# Editing a nanobody against a BMC domain protein

The target was a BMC circularly permuted domain-containing protein from the Terrabacteria group.

Target sequence, possibly a single domain of the protein: MECRIIKSPGEGTLAILNRRKGSGPRAELDAPDAIGLVQGKLIEMVCAADIAEKAVGVTVEDIRGSCPQNMIMLAIFGDTASVLAAIEEIKRREKNKEW

Starting nanobody, numbered sequentially rather than by an antibody scheme: QVQLVETGGGLVQPGGSLRLSCTASGFISSFDWMRWVRQAPGKGLEWLSGISKDGTITTYADSVKGRFTISRDNAKNTLYLQMNSLQPDDTAVYFCAALRIKGVVDLNNPDPYGYWGQGTQVTVSS

Predicted structure:
């Protein structure tokens, strides 16, 4: 499972992600302090989303591909510490097979 | 370059307590995240606990939750690990490690924590 964190994302980076969010009409979002990106099997990304939301105060969104129903990546928005804590917990559970 | 140094290890009886310290040659407030990791004889690295820059977020592995407490004092430039109810299984070399994020970081990189101490030995034996 691939994990990245972007600290202080630029406006162009946010625009790319906002265009691909899986929810309905776009909502304007305040610029987050950080973005966590998680990519893997669909089941892994769904489990990771639940783990992130329960671990700390972050926002999760599915990122869609060319097909609107196709989730290709999980995005985690929040301050840097919260996004790090969420990803650390996701990776810990993957390593220990506790998901 | 910042160096991390652990102290406070030693020999302790089962059920005992120790407090480990990690001091930096630079400011620990410059790191986005710090953590404690241990390596038991003949085993791989085991993540134990992590703490945010301002100390408001702490995380623990299930194996130490309730027994170990991570804390930091940025004014004293020190990271702590309070270890209670120690058992022989806790025998290991304990390391502190730190992460500073610039732009994009690959968290699957084998060494996203680019700053490590040399470790301190903790031995729990009667």
């Amino acid at each position: 499972m691939e994990c990245r964190i972007i600290k202080s994302p630029g406006e162009g980076t946010l625009a790319i992600l906002n265009r691909r969010k899986g929810s309905g009409p776009r909502a304007e979002l305040d610029a987050p302090d950080a973005i966590g990106l998680v990519q893997g099997k669909l089941i892994e990304m769904v489990c990771a989303a639940d783990i992130a939301e329960k671990a700390v105060g972050v926002t999760v969104e599915d990122i869609r591909g060319s097909c609107p129903q196709n989730m290709i990546m999980l995005a985690i928005f929040g301050d840097t510490a919260s996004v790090l804590a969420a990803i650390e917990e996701i990776k810990r559970r993957e390593k220990n097979k506790e998901w | 370059q910042v160096q991390l140094v652990e102290t406070g290890g030693g020999l302790v009886q089962p059920g005992g307590s120790l407090r480990l310290s990690c001091t930096a040659s630079g400011f620990i407030s410059s790191f986005d995240w710090m953590r404690w990791v241990r390596q038991a004889p003949g085993k791989g690295l085991e993540w134990l606990s992590g703490i945010s820059k301002d100390g408001t977020i702490t995380t623990y592995a299930d194996s130490v939750k309730g027994r170990f407490t991570i804390s930091r004092d940025n004014a004293k430039n020190t990271l702590y690990l309070q270890m209670n109810s120690l058992q022989p299984d806790d025998t290991a070399v304990y390391f502190c490690a730190a992460l500073r994020i610039k732009g994009v970081v690959d968290l699957n990189n084998p060494d996203p924590y680019g700053y490590w101490g040399q470790g301190t030995q903790v031995t729990v034996s009667s």

Every structure and effect on binding described here was predicted by computation, not measured.

## 1. Arg100→Glu

The first candidate carried Arg100→Glu in CDR3 and was predicted to bind about as well as the starting design, which remained the baseline. Neither side chain made lasting contact with the target, which probably explains why reversing the charge mattered so little.

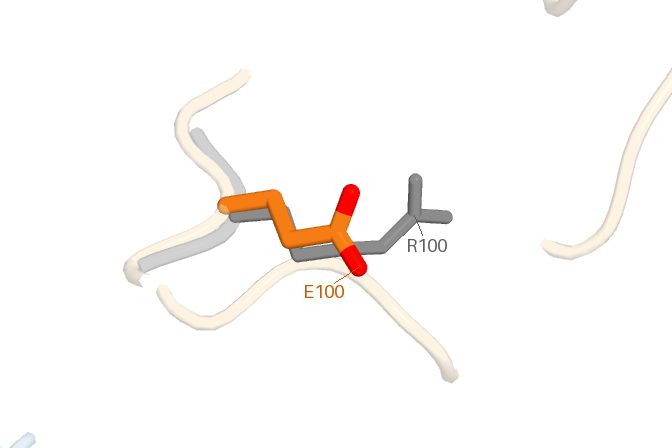
Arg100→Glu, with the old side chain gray and the new one orange; target residues, blue in the close-ups, are too distant to appear here. In every panel, a dashed line is a polar contact in that particular model; the text goes by what most predictions agree on, which may be fewer bonds.

## 2. Ser52→Leu

With Ser52→Leu in CDR2, predicted binding was weaker, and the edit was dropped. Serine had only grazed target Ala81, whereas leucine rested against it. However, binder Ile57 shifted from target Ala81 to Ala85, and binder Asp32 lost target Thr80. The larger side chain may have gained its contact by displacing its neighbors.

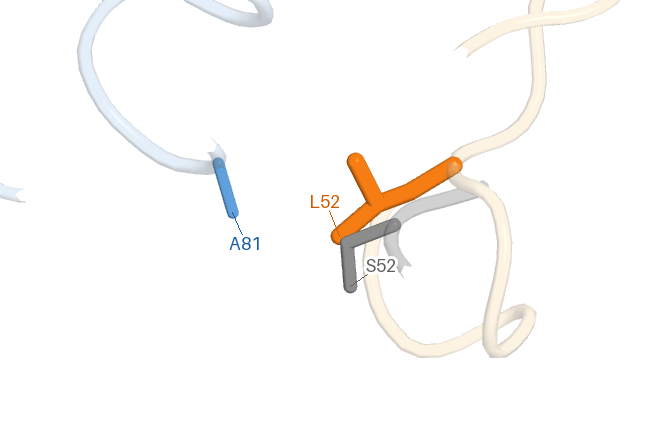
Ser52→Leu beside target Ala81.

## 3. Trp33→Tyr

The CDR1 edit Trp33→Tyr left predicted binding essentially unchanged and was not kept. Tryptophan had lain against Leu84 and Ala85 on a target helix, while tyrosine met Leu84 and Glu88. Either aromatic ring apparently provided adequate cover for the hydrophobic leucine.

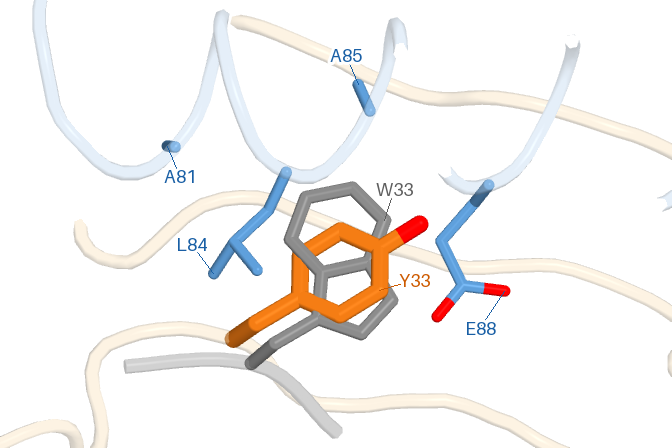
Trp33→Tyr with target Ala81, Leu84, Ala85 and Glu88.

## 4. Asn108→Thr

The candidate with Asn108→Thr in CDR3 was predicted to bind better and became the baseline. Asparagine had hydrogen-bonded to the backbone of target Met1 and Cys3. Threonine gave up Met1 but kept a bond to Cys3, adding a main-chain pairing with that residue and a hydrogen bond to target Arg4.

Nearby, binder Asn109 gained a backbone hydrogen bond to target Lys91, and binder Asp106 no longer sat near the similarly charged target Glu2, although binder Leu107 lost target Leu84. Threonine branches at its β-carbon and favors an extended backbone, so it may have helped CDR3 pair with the target strand.

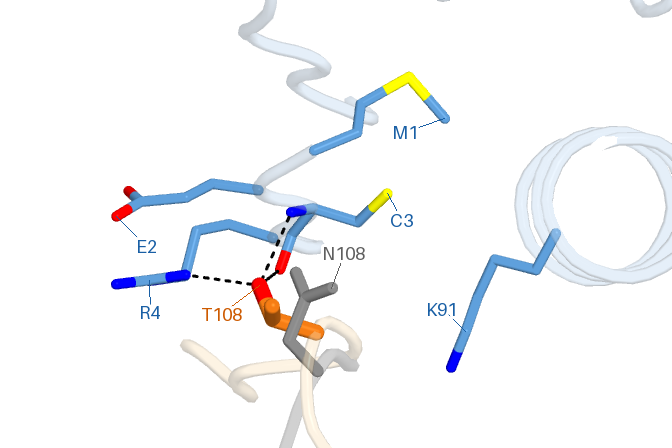
Asn108→Thr with target Met1, Glu2, Cys3, Arg4 and Lys91.

## 5. Gly103→Lys

Gly103→Lys in CDR3 made predicted binding far weaker, so glycine stayed. Both residues formed the same main-chain hydrogen bond with target Lys7, and the contacts therefore did not explain the loss. The loop may need a conformation that glycine adopts easily, or the added positive charge may be unwelcome near that lysine.

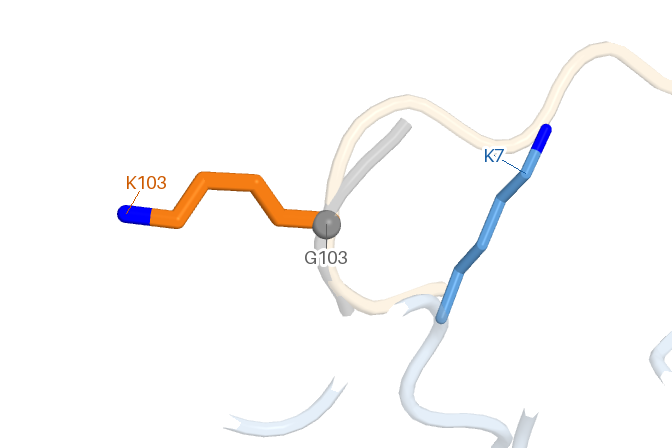
Gly103→Lys beside target Lys7.

## 6. Leu107→Ile

After Leu107→Ile in CDR3, the modelled interface was about as good as before, and the baseline stood. Isoleucine preserved leucine's backbone hydrogen bonds with target Cys3 and Lys91 and its packing against Cys3, Ile5 and Ile87, while also reaching Arg4. This largely hydrophobic patch seemed to accept either isomer.

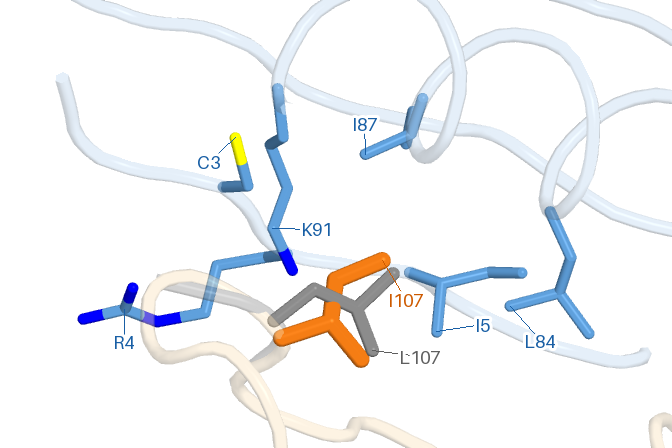
Leu107→Ile among target Cys3, Arg4, Ile5, Leu84, Ile87 and Lys91.

## 7. Leu99→Phe and Val104→Ile

This candidate combined Leu99→Phe and Val104→Ile in CDR3; it was predicted to bind worse and was discarded. Phenylalanine pressed against target Leu84, which leucine had only brushed, and position 104 stayed on target Ile6. Binder Thr108 gained a backbone hydrogen bond to target Lys91, but binder Asp32 lost target Thr80. Extra bulk may have disturbed the fit, though neither edit could be blamed individually.

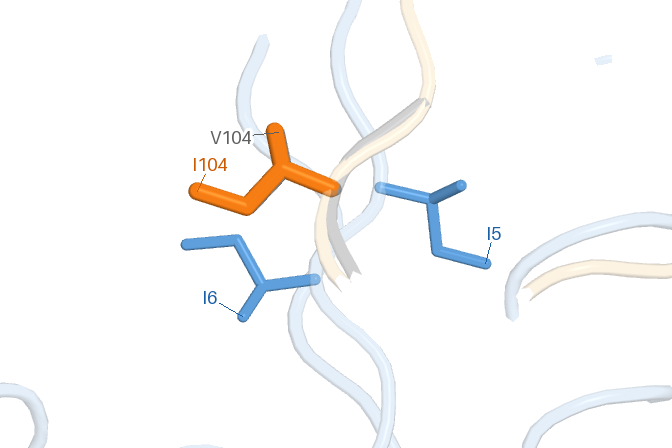
Val104→Ile with target Ile5 and Ile6.

## 8. Thr108→Tyr

With Thr108→Tyr in CDR3, the modelled interface deteriorated, and threonine was retained. Tyrosine contacted target Met1, Cys3, Lys91 and Glu94 and hydrogen-bonded to the last, but it forfeited threonine's bonds to Cys3 and Arg4. Binder Leu107 also lost its packing against target Cys3, and binder Asn109 its bond to target Lys91. The ring's wider reach apparently could not compensate for poorer strand pairing.

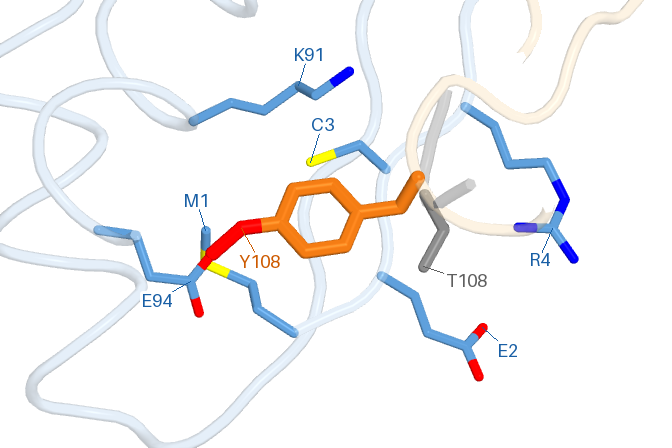
Thr108→Tyr with target Met1, Glu2, Cys3, Arg4, Lys91 and Glu94.

## 9. Ile101→Val

Ile101→Val in CDR3 strengthened predicted binding and joined Thr108 in the baseline. Despite being a carbon smaller, valine kept the contacts with target Ile5, Lys7 and Leu84 and added Thr80. Binder Thr108 also gained a backbone hydrogen bond to target Lys91. A compact hydrophobic residue may settle more easily where the target's strand and helix meet.

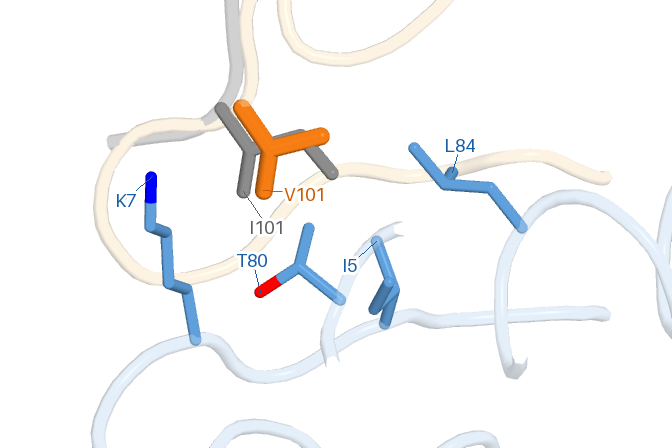
Ile101→Val among target Ile5, Lys7, Thr80 and Leu84.

## 10. Arg35→Ala and Val101→Asp

The candidate pairing Arg35→Ala in CDR1 with Val101→Asp in CDR3 was predicted to bind far worse and was dropped. It could not be placed reliably on the target, so its contacts were unknown. In the baseline, binder Arg35 had lightly touched target Glu88, and binder Val101 had nestled against target Ile5 and Leu84. Burying a carboxylate there would probably be costly, but removing the arginine may also have mattered.

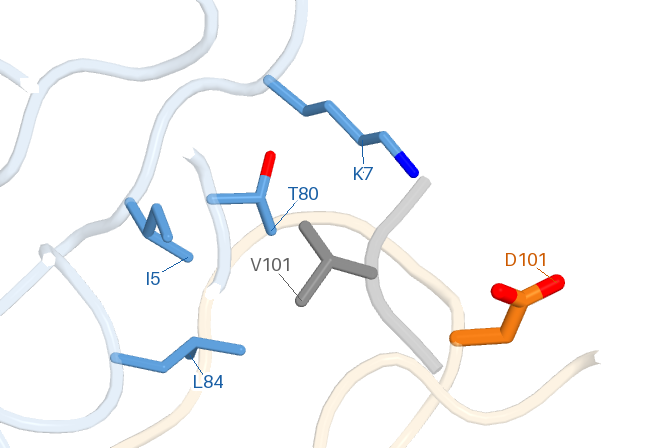
Val101→Asp, superimposed on the earlier design's pose, with target Ile5, Lys7, Thr80 and Leu84.

## 11. Val101→Ile and Gly103→Ser

Together, Val101→Ile and Gly103→Ser in CDR3 weakened predicted binding, and neither was kept. Isoleucine lost valine's contact with target Thr80, while serine preserved glycine's main-chain bond with target Lys7. Undoing the edit of candidate 9 could account for the decline, leaving serine's own effect uncertain.

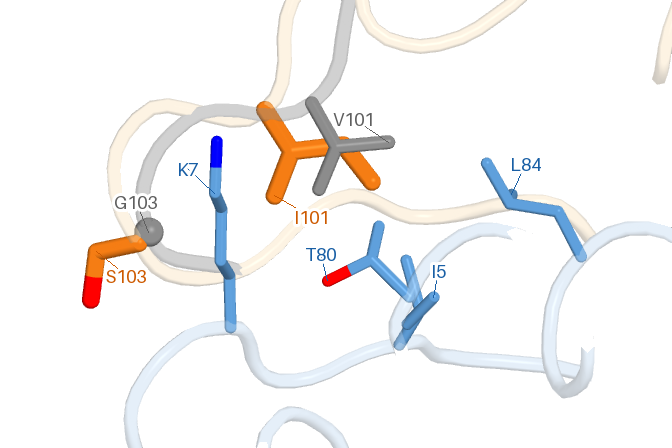
Val101→Ile and Gly103→Ser with target Ile5, Lys7, Thr80 and Leu84.

## 12. Ser30→Arg and Thr108→Asn

When Ser30→Arg in CDR1 accompanied Thr108→Asn in CDR3, the modelled interface deteriorated, and the baseline was unchanged. Position 30 had no persistent partner in either form. Asparagine bonded to the backbone of target Met1 and Cys3 but lost the main-chain pairing with Cys3 and the bonds to Arg4 and Lys91. Those losses were the likelier cause, although this candidate did not separate the edits.

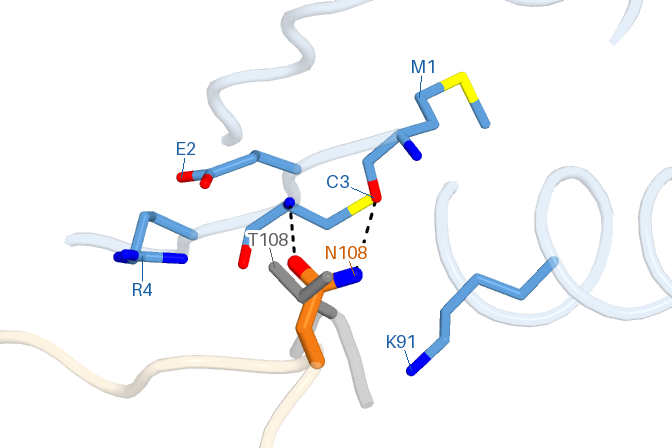
Thr108→Asn with target Met1, Glu2, Cys3, Arg4 and Lys91.

## 13. Val105→Ile

Val105→Ile in CDR3 made no appreciable difference to predicted binding, so valine stayed. Both residues paired with the main chain of target Ile5, and isoleucine added packing against it. The backbone bond may matter more here than a little extra hydrophobic surface.

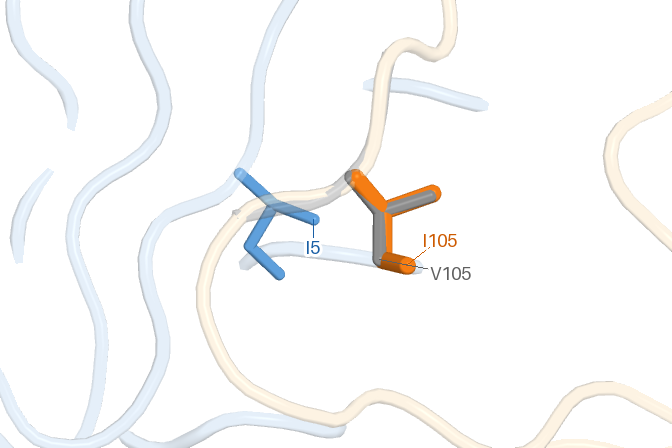
Val105→Ile beside target Ile5.

## 14. Ser52→Phe and Val105→Trp

With Ser52→Phe in CDR2 and Val105→Trp in CDR3, predicted binding was much weaker, and both edits were discarded. Where serine had skimmed target Ala81, phenylalanine covered Thr80, Ala81 and Leu84. Tryptophan simply kept the main-chain bond with target Ile5.

The binder's framework contacts also changed: Trp47 traded a hydrogen bond to target Glu88 for packing against target Lys91 and Lys95, and Leu45 lost its backbone bond to the latter. As in candidate 2, binder Asp32 lost target Thr80, which suggested crowding at position 52 without ruling out harm from the new tryptophan.

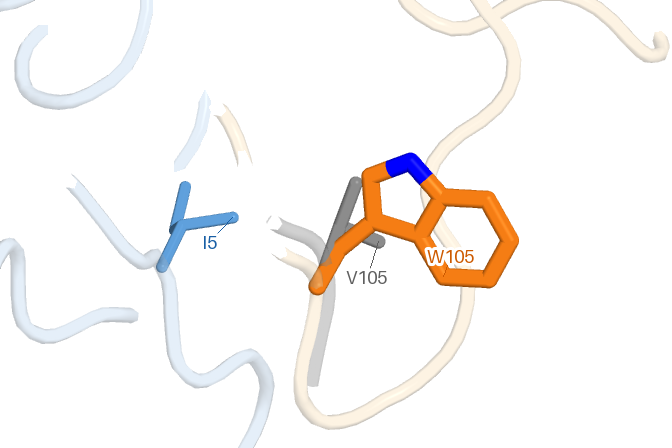
Val105→Trp beside target Ile5.

## 15. Lys53→Arg and Tyr113→Lys

Combining Lys53→Arg in CDR2 with Tyr113→Lys in CDR3 improved the modelled interface, and both entered the baseline. The contacts offered no clear reason. Position 53 still held a positive charge near target Lys7, and position 113 had no stable contact just before or after the edit. Elsewhere, binder Val105 gained packing against target Ile5, while binder Leu107 lost its backbone bond to target Lys91. Neither edit could be credited alone.

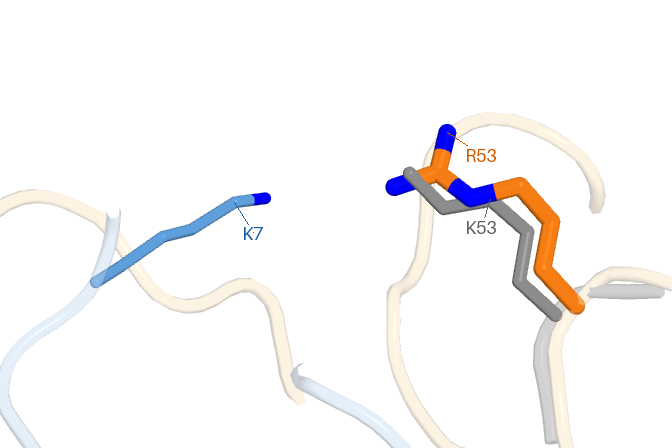
Lys53→Arg beside target Lys7.

## 16. Thr108→Asn

Made alone on the new baseline, Thr108→Asn in CDR3 weakened predicted binding greatly and was rejected. Asparagine still touched target Glu2 and bonded to the backbone of Cys3, but the main-chain pairing and the bonds to target Arg4 and Lys91 vanished. Binder Leu107 regained target Leu84 and Lys91, apparently too little to replace threonine's hold on the strand.

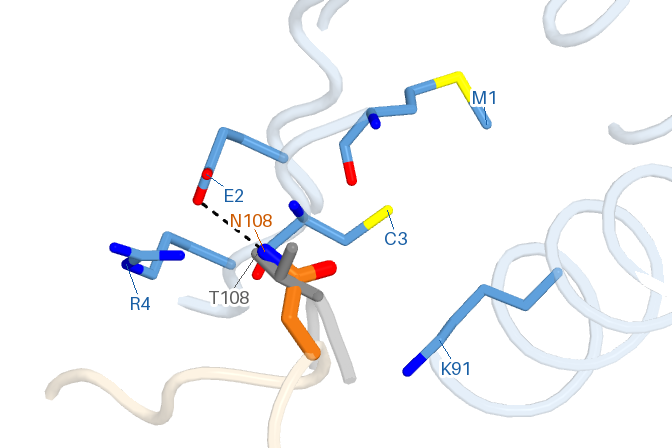
Thr108→Asn among target Met1, Glu2, Cys3, Arg4 and Lys91.

## 17. Ile57→Pro

The candidate carrying Ile57→Pro in CDR2 was predicted to bind far worse, so isoleucine stayed. It had rested on target Ala81 and Ser82, whereas proline made no consistent contact. Hydrogen bonds from binder Trp33 to target Glu88 and from binder Leu45 to target Lys95 also disappeared. Proline constrains the backbone and lacks an amide hydrogen, so it may have distorted CDR2 as well as removing a contact.

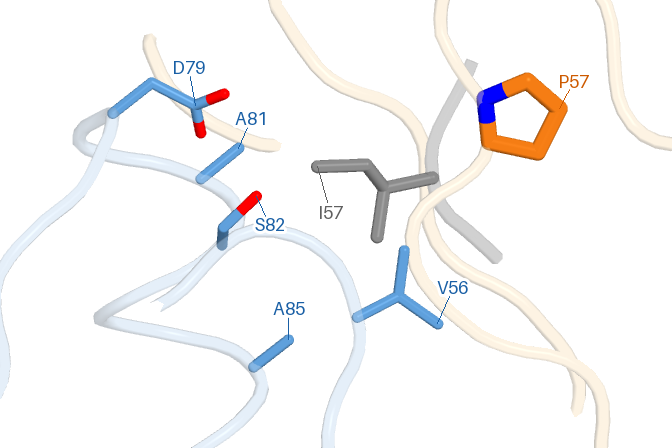
Ile57→Pro with target Val56, Asp79, Ala81, Ser82 and Ala85.

## 18. Arg100→Lys and Thr108→Asn

With Arg100→Lys and Thr108→Asn in CDR3, the modelled interface deteriorated sharply, and neither edit was kept. Position 100 remained without a regular partner. Asparagine again lost the main-chain pairing with target Cys3 and the bonds to Arg4 and Lys91, and binder Val105 lost its packing against target Ile5. Given candidate 16, the asparagine alone was probably enough to explain the result.

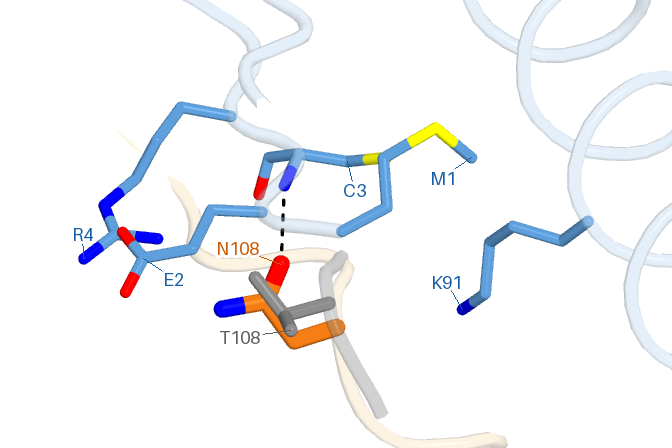
Thr108→Asn alongside target Met1, Glu2, Cys3, Arg4 and Lys91.

## The final design and what the target wants

Candidate 15 was the best overall. It carried Lys53→Arg, Ile101→Val, Asn108→Thr and Tyr113→Lys, and was predicted to bind far better than the starting nanobody, with a confidently modelled interface.

Final sequence: QVQLVETGGGLVQPGGSLRLSCTASGFISSFDWMRWVRQAPGKGLEWLSGISRDGTITTYADSVKGRFTISRDNAKNTLYLQMNSLQPDDTAVYFCAALRVKGVVDLTNPDPKGYWGQGTQVTVSS

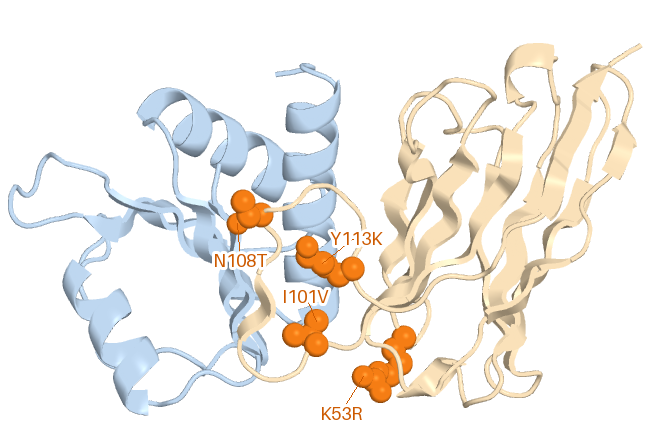
The whole final complex, with the target pale blue, the binder pale orange and the side chains that differ from the start as orange spheres.

The predictions favor a CDR3 that runs along the target strand, pairing the backbone of binder Gly103 with target Lys7, Val105 with target Ile5, and Leu107 and Thr108 with target Cys3. Threonine was preferred to asparagine or tyrosine at 108, compact valine to isoleucine at 101, and glycine to lysine at 103. Branched aliphatic side chains suited 105 and 107, where isoleucine served about equally well. Acidic binder residues complemented the strand's positive charges, with salt bridges from Asp32 to target Lys7 and from Asp106 to target Arg4, although neither was varied.

Against the target helix, the predictions favor an aromatic ring at binder position 33, a small residue at 52 and isoleucine at 57, with Arg35 forming a salt bridge to target Glu88. They argue against bulk at 52 and proline at 57 and, less certainly because the edits came in pairs, against a charge at 101 or larger residues at 99 and 104. Added side-chain contact generally did not improve predicted binding when it came at the expense of strand pairing or the fit against the helix.